# Mutating a minibinder against a LexA repressor DNA-binding domain-containing protein

The target is a LexA repressor DNA-binding domain-containing protein from Halobacteriovorax sp.

Target sequence: MLSIYQEERLKEKKTYPKMREIGVFIRKFSREHGYAPSYRDLQDGCDISSTSVVQFYLNKMRGEGLLFYANGVSRTVRLTDDGKRIFNV

Starting binder: GEEVDLEGLSPEEAHRKFRNLLTAAMMKASEAMENDQISDETFNKFEELVSGFKPSDVSMEAIKKKIEEMKKDLPIIYKIFQQVAKEYGIKLPQ

Structure prediction before any mutation:
């Protein structure tokens, strides 16, 4: 889904390192537990101090096509195929 | 359309809408940072300011205090926040 140009622009974003950290954590957590991380799990696992900042990153990553989640429903975050490929997970 | 006045909402609904505005403002600020319109330091200070607004801060006084902090400490962010509120049809408290 993401073009080579879109992927290059994404990896150049100043927010990309944290997006990658979050994506890697989502995959690892889900594989270890058999269910998706909550906002609190993301805060603890990615050293994010606020649920609003978690919301920012998840919203940004969803807009880039890297993950999806259901609004207002806990433990629904999952990487897209593009997300898994780009983050190499 | 008509603006939704945060002061006219229940504390819980005002808190939720305000948090949504903060997230939306972070999205715009992030784009501004990527376009070199604001500095990394300014964005990091905004993230820190957002982090200081806790789920327990449900009162209108807490919302007003956070808006005043933004206006005082991060005036360029405050302008972005006002734009986001206008786009969302939300009237900010005075």
């Amino acid at each position: 889904m993401l073009s080579i140009y879109q992927e290059e622009r994404l990896k150049e974003k100043k927010t990309y390192p944290k997006m990658r950290e979050i994506g890697v954590f989502i995959r690892k957590f889900s594989r270890e537990h058999g269910y998706a991380p909550s906002y609190r799990d993301l805060q603890d696992g990615c050293d994010i101090s606020s649920t609003s900042v978690v919301q920012f990153y998840l919203n940004k990553m969803r807009g880039e096509g890297l993950l999806f989640y259901a609004n207002g429903v806990s433990r629904t975050v999952r990487l897209t195929d593009d997300g898994k490929r780009i983050f190499n997970v | 359309g008509e603006e939704v006045d945060l002061e006219g909402l229940s504390p819980e609904e005002a808190h939720r809408k305000f948090r949504n505005l903060l997230t939306a403002a972070m999205m715009k600020a992030s784009e501004a940072m990527e376009n070199d319109q604001i500095s990394d330091e300014t964005f990091n200070k905004f993230e820190e300011l957002v982090s200081g607004f806790k789920p327990s801060d449900v009162s209108m006084e807490a919302i007003k205090k956070k808006i005043e902090e933004m206006k005082k400490d991060l005036p360029i962010i405050y302008k972005i926040f006002q734009q986001v509120a206008k786009e969302y049809g939300i009237k900010l408290p005075q």

Every structure and outcome here is a computational prediction, and none comes from an assay.

## E31K and E47D

Binder E31, in helix 1, forms a salt bridge with target K60, while E47, in helix 2, rests against target V53. With E31K and E47D, the predicted hold on the target loosens sharply. No reliable pose emerges. Placing a lysine opposite K60 may cause repulsion, but the shortened acid could also contribute.

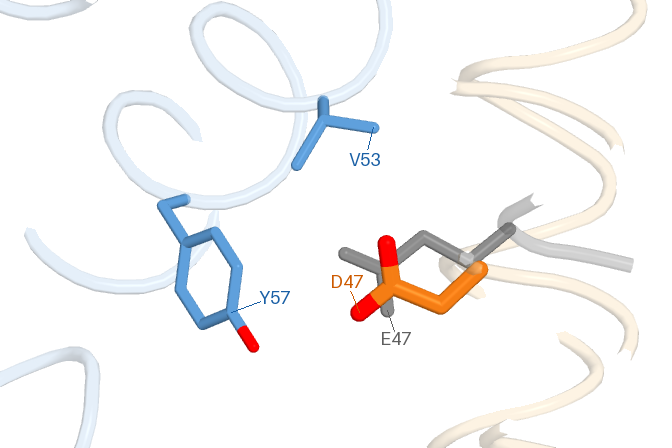
E47D beside target V53 and Y57, with the old side chain gray, the new one orange and target residues blue. In every panel, a dashed line is a polar contact in that particular model; some don't hold up in repeat predictions, and the text doesn't count them.

## S30P and D36S

Binder S30, in helix 1, touches target F56 and hydrogen-bonds to K60; loop residue D36 pairs with target K14. The S30P/D36S mutant performs far worse in prediction than the parent sequence. Its placement is uncertain. Proline may distort the helix, and serine removes a charge, but their effects cannot be separated.

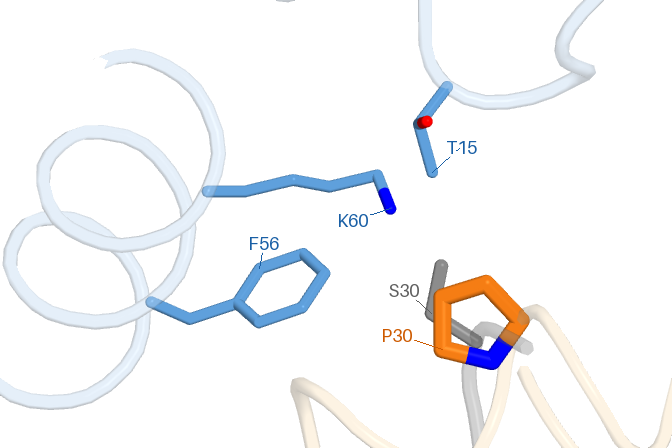
S30P laid onto the earlier design's pose, near target T15, F56 and K60.

## E34D

Binder E34, in helix 1, lies against target K13 and K14 and hydrogen-bonds to the backbone of K14 and T15. Checked in silico, E34D looks like an upgrade and becomes the parent sequence. D34 forms salt bridges with target K13 and K60, although binder D36 loses its bridge to K14. The shorter acid may sit better between the lysines.

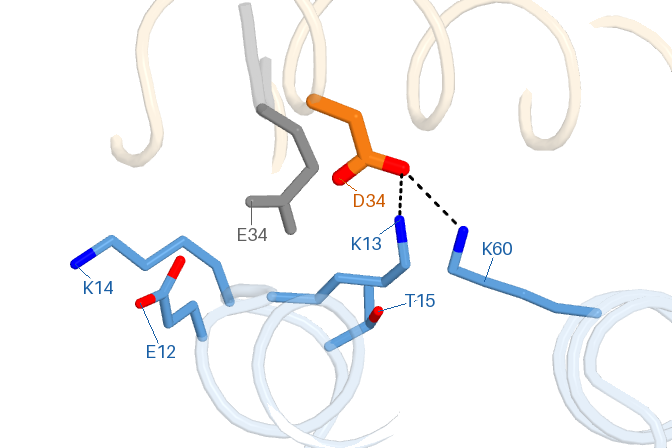
E34D among target E12, K13, K14, T15 and K60.

## F43L

Binder F43, in helix 2, packs against target T15 and F56. When F43L is modeled, it appears to impair binding severely. The mutant has no dependable pose. Leucine is still hydrophobic, so the ring's size or shape probably matters.

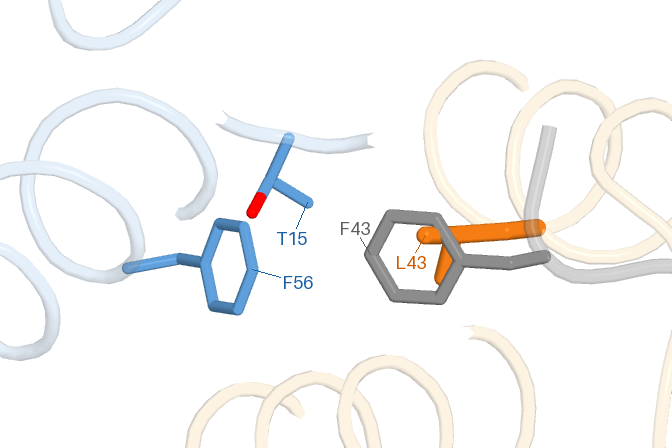
F43L beside target T15 and F56.

## R19Y and D34Y

Binder R19, in helix 1, hydrogen-bonds to target T51 and, through backbone, to S52; D34 bridges target K13 and K60. With R19Y and D34Y, the computed hold weakens greatly. The model cannot place this mutant with confidence. Both mutations trade a charged side chain for a bulky ring, and either could be responsible.

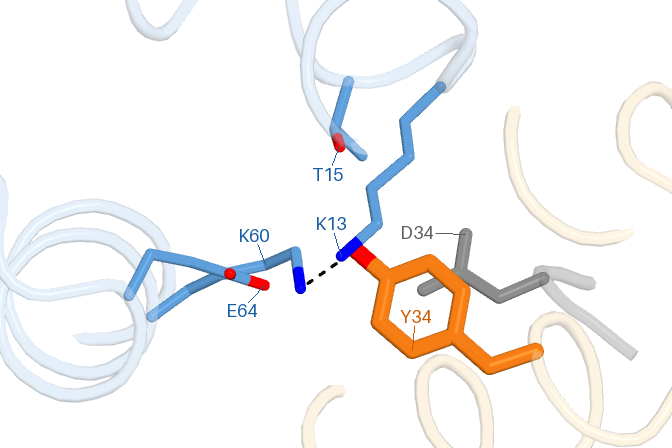
D34Y near target K13, T15, K60 and E64.

## V50A

Binder V50, in helix 2, touches target V53. The V50A mutant is predicted to fare much worse than the parent sequence. No convincing pose is found. Losing two methyl groups may leave a gap against V53 or loosen the binder's own packing.

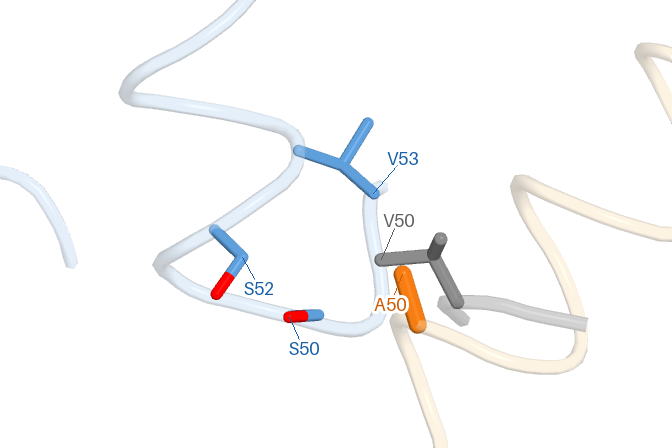
V50A near target S50, S52 and V53.

## E2P and E31D

In the current parent sequence, neither binder E2, in a loop, nor E31 touches the target steadily. In silico, E2P with E31D looks like an improvement, and both are carried forward. D31 forms a salt bridge with target K60, while P2 stays off the interface. The bridge is a plausible contributor, but neither mutation is tested alone.

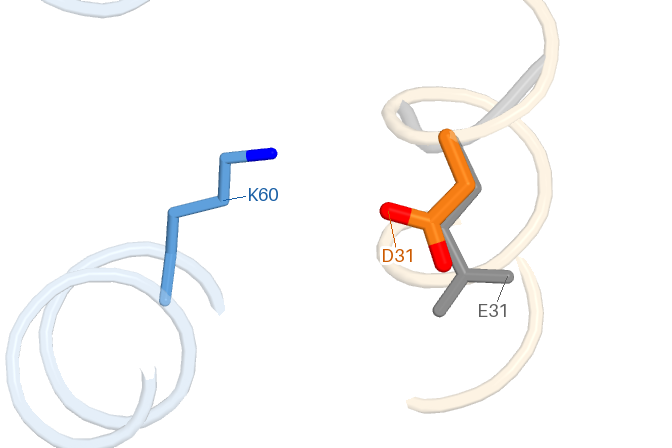
E31D opposite target K60.

## D31N

Binder D31 pairs with target K60. Modeling D31N appears to leave binding about the same, and the parent sequence keeps D31. The neutral N31 only grazes K60, which suggests that the salt bridge is dispensable and cautions against crediting it for the previous gain.

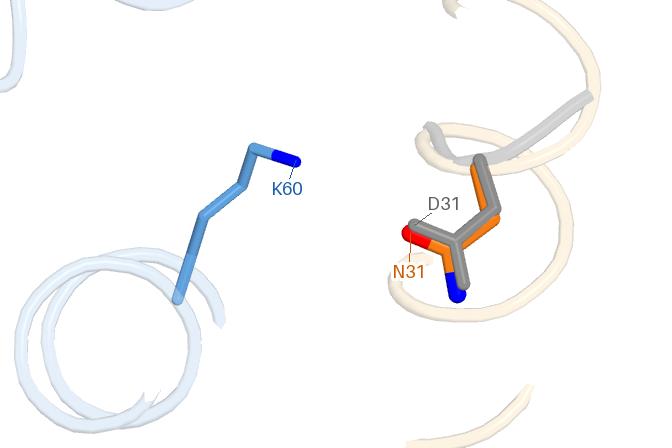
D31N opposite target K60.

## T23I

Binder T23, in helix 1, hydrogen-bonds to the backbone of target S52 and touches Q55 and F56. With T23I, the predicted hold tightens markedly, giving a new parent sequence. I23 packs against all three residues. Binder R19 gains packing and a hydrogen bond with target S52, and binder S51 settles against target S49, while D34 loses both salt bridges. A snug nonpolar fit seems worth more here than threonine's hydrogen bond.

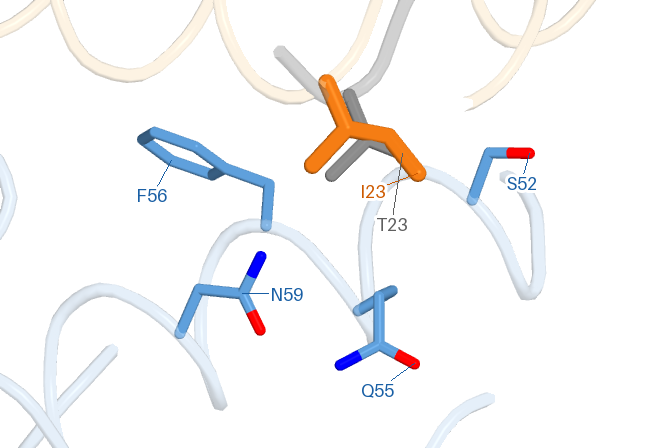
T23I among target S52, Q55, F56 and N59.

## I23T and G52S

Binder I23 nestles against target S52, Q55 and F56; binder G52, in helix 2, has no steady target contact. The I23T/G52S mutant ranks far below the parent sequence in prediction. T23 recovers its backbone hydrogen bond, but the packing gained by binder R19 and S51 disappears. The new serine makes no lasting contact. Undoing T23I probably explains much of the drop, though G52S may contribute.

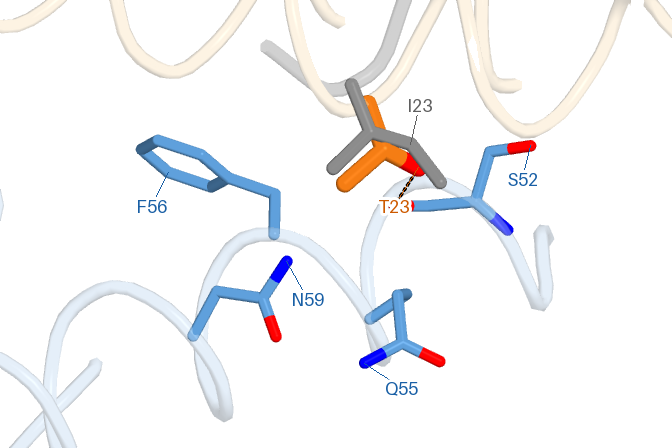
I23T among target S52, Q55, F56 and N59.

## M26P

Binder M26, in helix 1, lies across target V53 and F56. Checked computationally, M26P looks like a major downgrade. P26 reaches only F56, and binder R19 and I23 lose their contacts with target S52. Proline lacks the backbone NH that a helix needs, so it may disturb its neighbors as well as shrinking the hydrophobic surface.

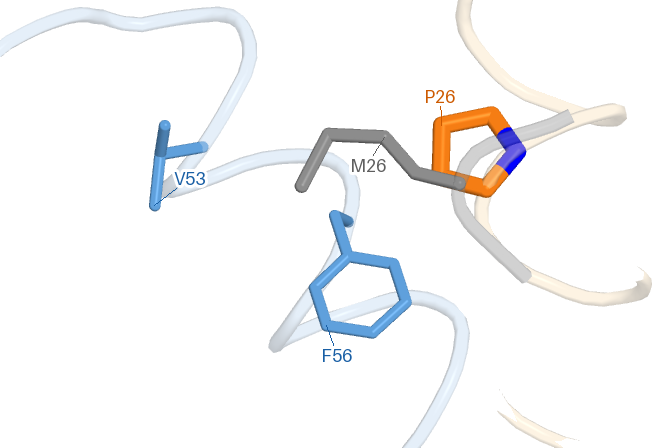
M26P beside target V53 and F56.

## P2E and M27N

Binder P2 is off the interface, whereas M27, in helix 1, packs against target F56, N59 and K60. Modeled together, P2E and M27N appear to impair binding. N27 makes only a hydrogen bond to K60, and E2 has no steady partner. Lost methionine packing is the likelier cause, although P2E cannot be excluded.

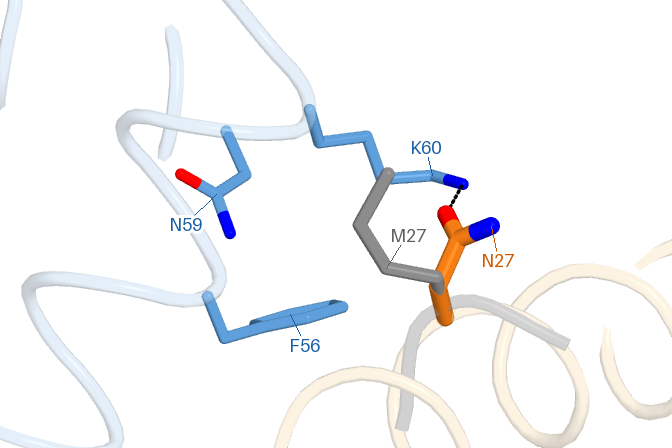
M27N near target F56, N59 and K60.

## F43G and S51R

Binder F43 touches target F56; binder S51, in helix 2, hydrogen-bonds to target S49 and S50 and rests on S49. With F43G and S51R, the modeled hold slackens greatly. G43 has no steady contact, and R51 merely lies against target S50. New interactions from binder R19 and D34 do not compensate. The result agrees with F43L in suggesting that the ring matters, but the lost serine hydrogen bonds may count too.

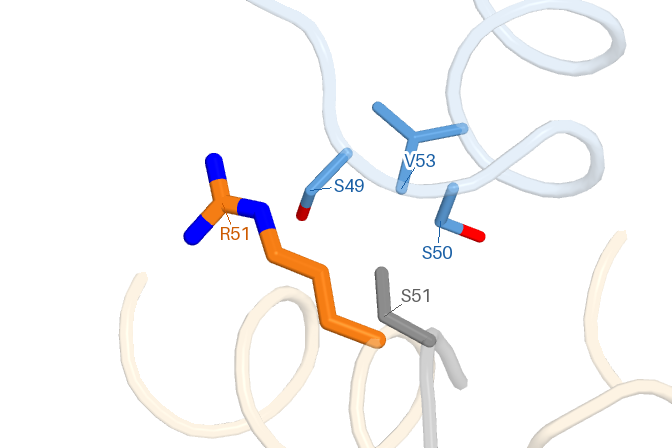
S51R near target S49, S50 and V53.

## I23N and E47V

Binder I23 contacts target S52, Q55 and F56, and binder E47 touches target V53. The I23N/E47V mutant is computed to do far worse than the parent sequence. V47 still meets V53. N23 keeps Q55 and hydrogen-bonds to N59 but leaves S52 and F56, while binder R19 and S51 also lose contacts. A polar residue at 23 again seems a poor trade, though E47V may share the cost.

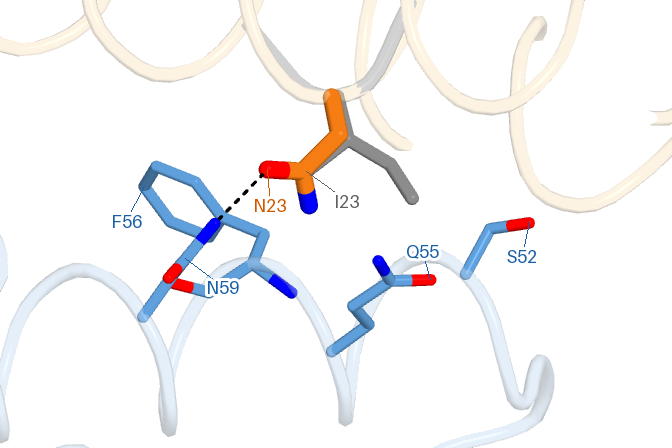
I23N among target S52, Q55, F56 and N59.

## S30Q

Binder S30 sits against target F56 and K60 and hydrogen-bonds to the lysine. In silico, S30Q looks like a steep downgrade. No trustworthy pose remains. Glutamine can also form hydrogen bonds, so its extra length is the likely problem.

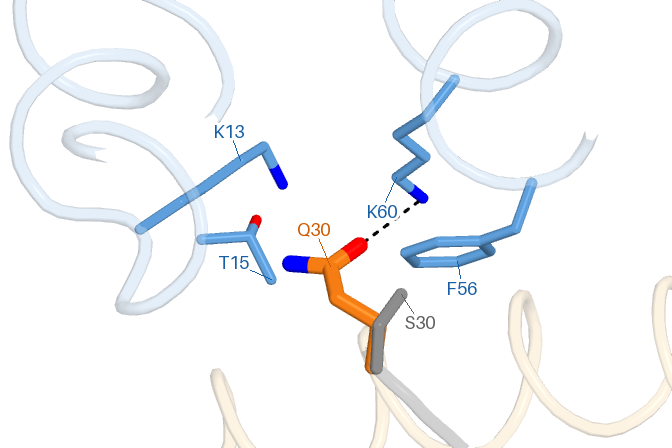
S30Q near target K13, T15, F56 and K60.

## D31W

Binder D31 forms its salt bridge with target K60. The modeled D31W mutation appears to weaken binding. W31 finds no steady partner, and binder S51 loses some contacts, although R19 and D34 gain others. Since asparagine is tolerated here, tryptophan's bulk or hydrophobicity is a likelier cause than the missing charge.

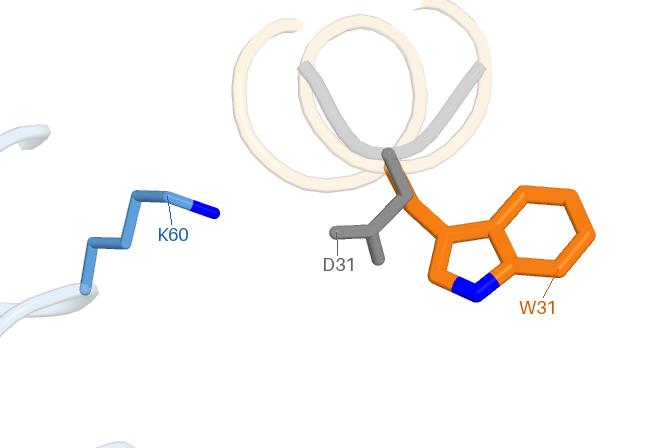
D31W opposite target K60.

## I23F and S30D

Binder I23 packs against target S52, Q55 and F56, while S30 contacts target F56 and K60. With I23F and S30D, the predicted hold loosens. F23 touches Q55, F56 and N59 but not S52. D30 keeps serine's packing and forms a salt bridge with K60. Binder R19 rearranges its hydrogen bonds, and M27 loses target K60. The larger ring may be shifting helix 1, but this pair alone cannot show that.

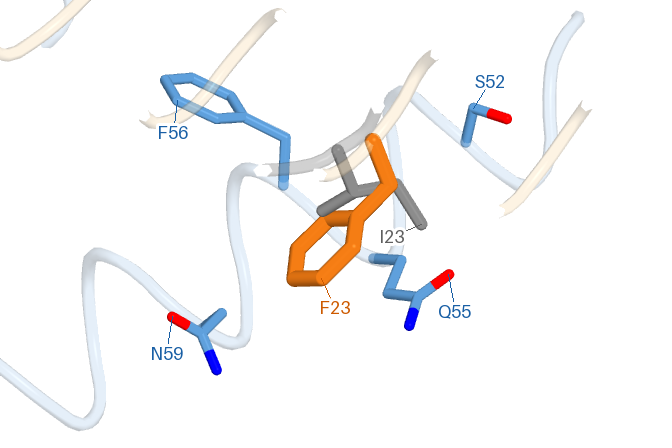
I23F, in the mutant that also carries S30D, near target S52, Q55, F56 and N59.

## I23F

Binder I23, lying against target S52, Q55 and F56, now changes alone. The I23F mutant is predicted to perform far worse than the parent sequence. F23 touches S52 and Q55 but misses F56, and binder R19, M27 and S51 each lose a packing contact, despite new polar contacts elsewhere. Shape evidently matters as well as hydrophobicity. The milder drop in the previous mutant suggests that S30D partly offsets F23.

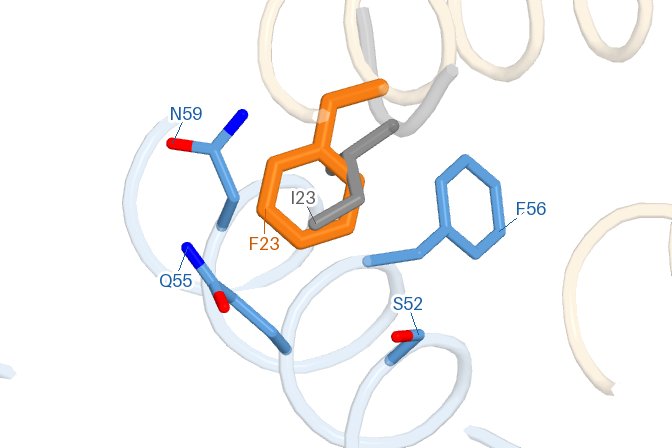
I23F as a single mutation, near target S52, Q55, F56 and N59.

## The resulting design

The best design carries E2P, T23I, E31D and E34D. It has a confidently modeled interface and is predicted to bind far better than the starting binder.

Final binder: GPEVDLEGLSPEEAHRKFRNLLIAAMMKASDAMDNDQISDETFNKFEELVSGFKPSDVSMEAIKKKIEEMKKDLPIIYKIFQQVAKEYGIKLPQ

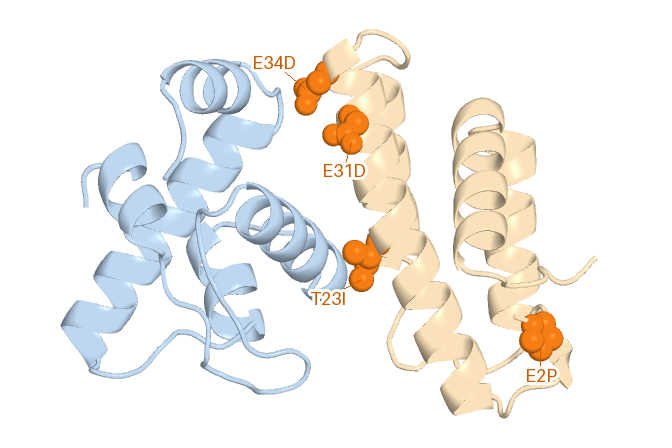
The whole final complex, with the target pale blue, the binder pale orange and side chains that differ from the start as orange spheres.

## What this target wants

The predictions favor close nonpolar packing around target F56 and V53. Isoleucine suits binder position 23 better than threonine or phenylalanine. Methionines at 26 and 27, phenylalanine at 43 and valine at 50 are worth keeping, although the evidence for M27 comes from a double mutant. Binder position 30 appears to need a short side chain that can interact with target K60.

Around this core, the models favor acidic binder residues facing the target's lysines: D34 near K13 and K14, D40 with K14, and D31 with K60, where asparagine serves about as well. Binder R19 and S51 supply hydrogen bonds to target S52 and S49/S50, respectively, but neither is tested alone.

The predictions argue against prolines within the contact face of helix 1, large side chains at binder positions 30 and 31, and giving up well-fitted packing for an extra polar contact.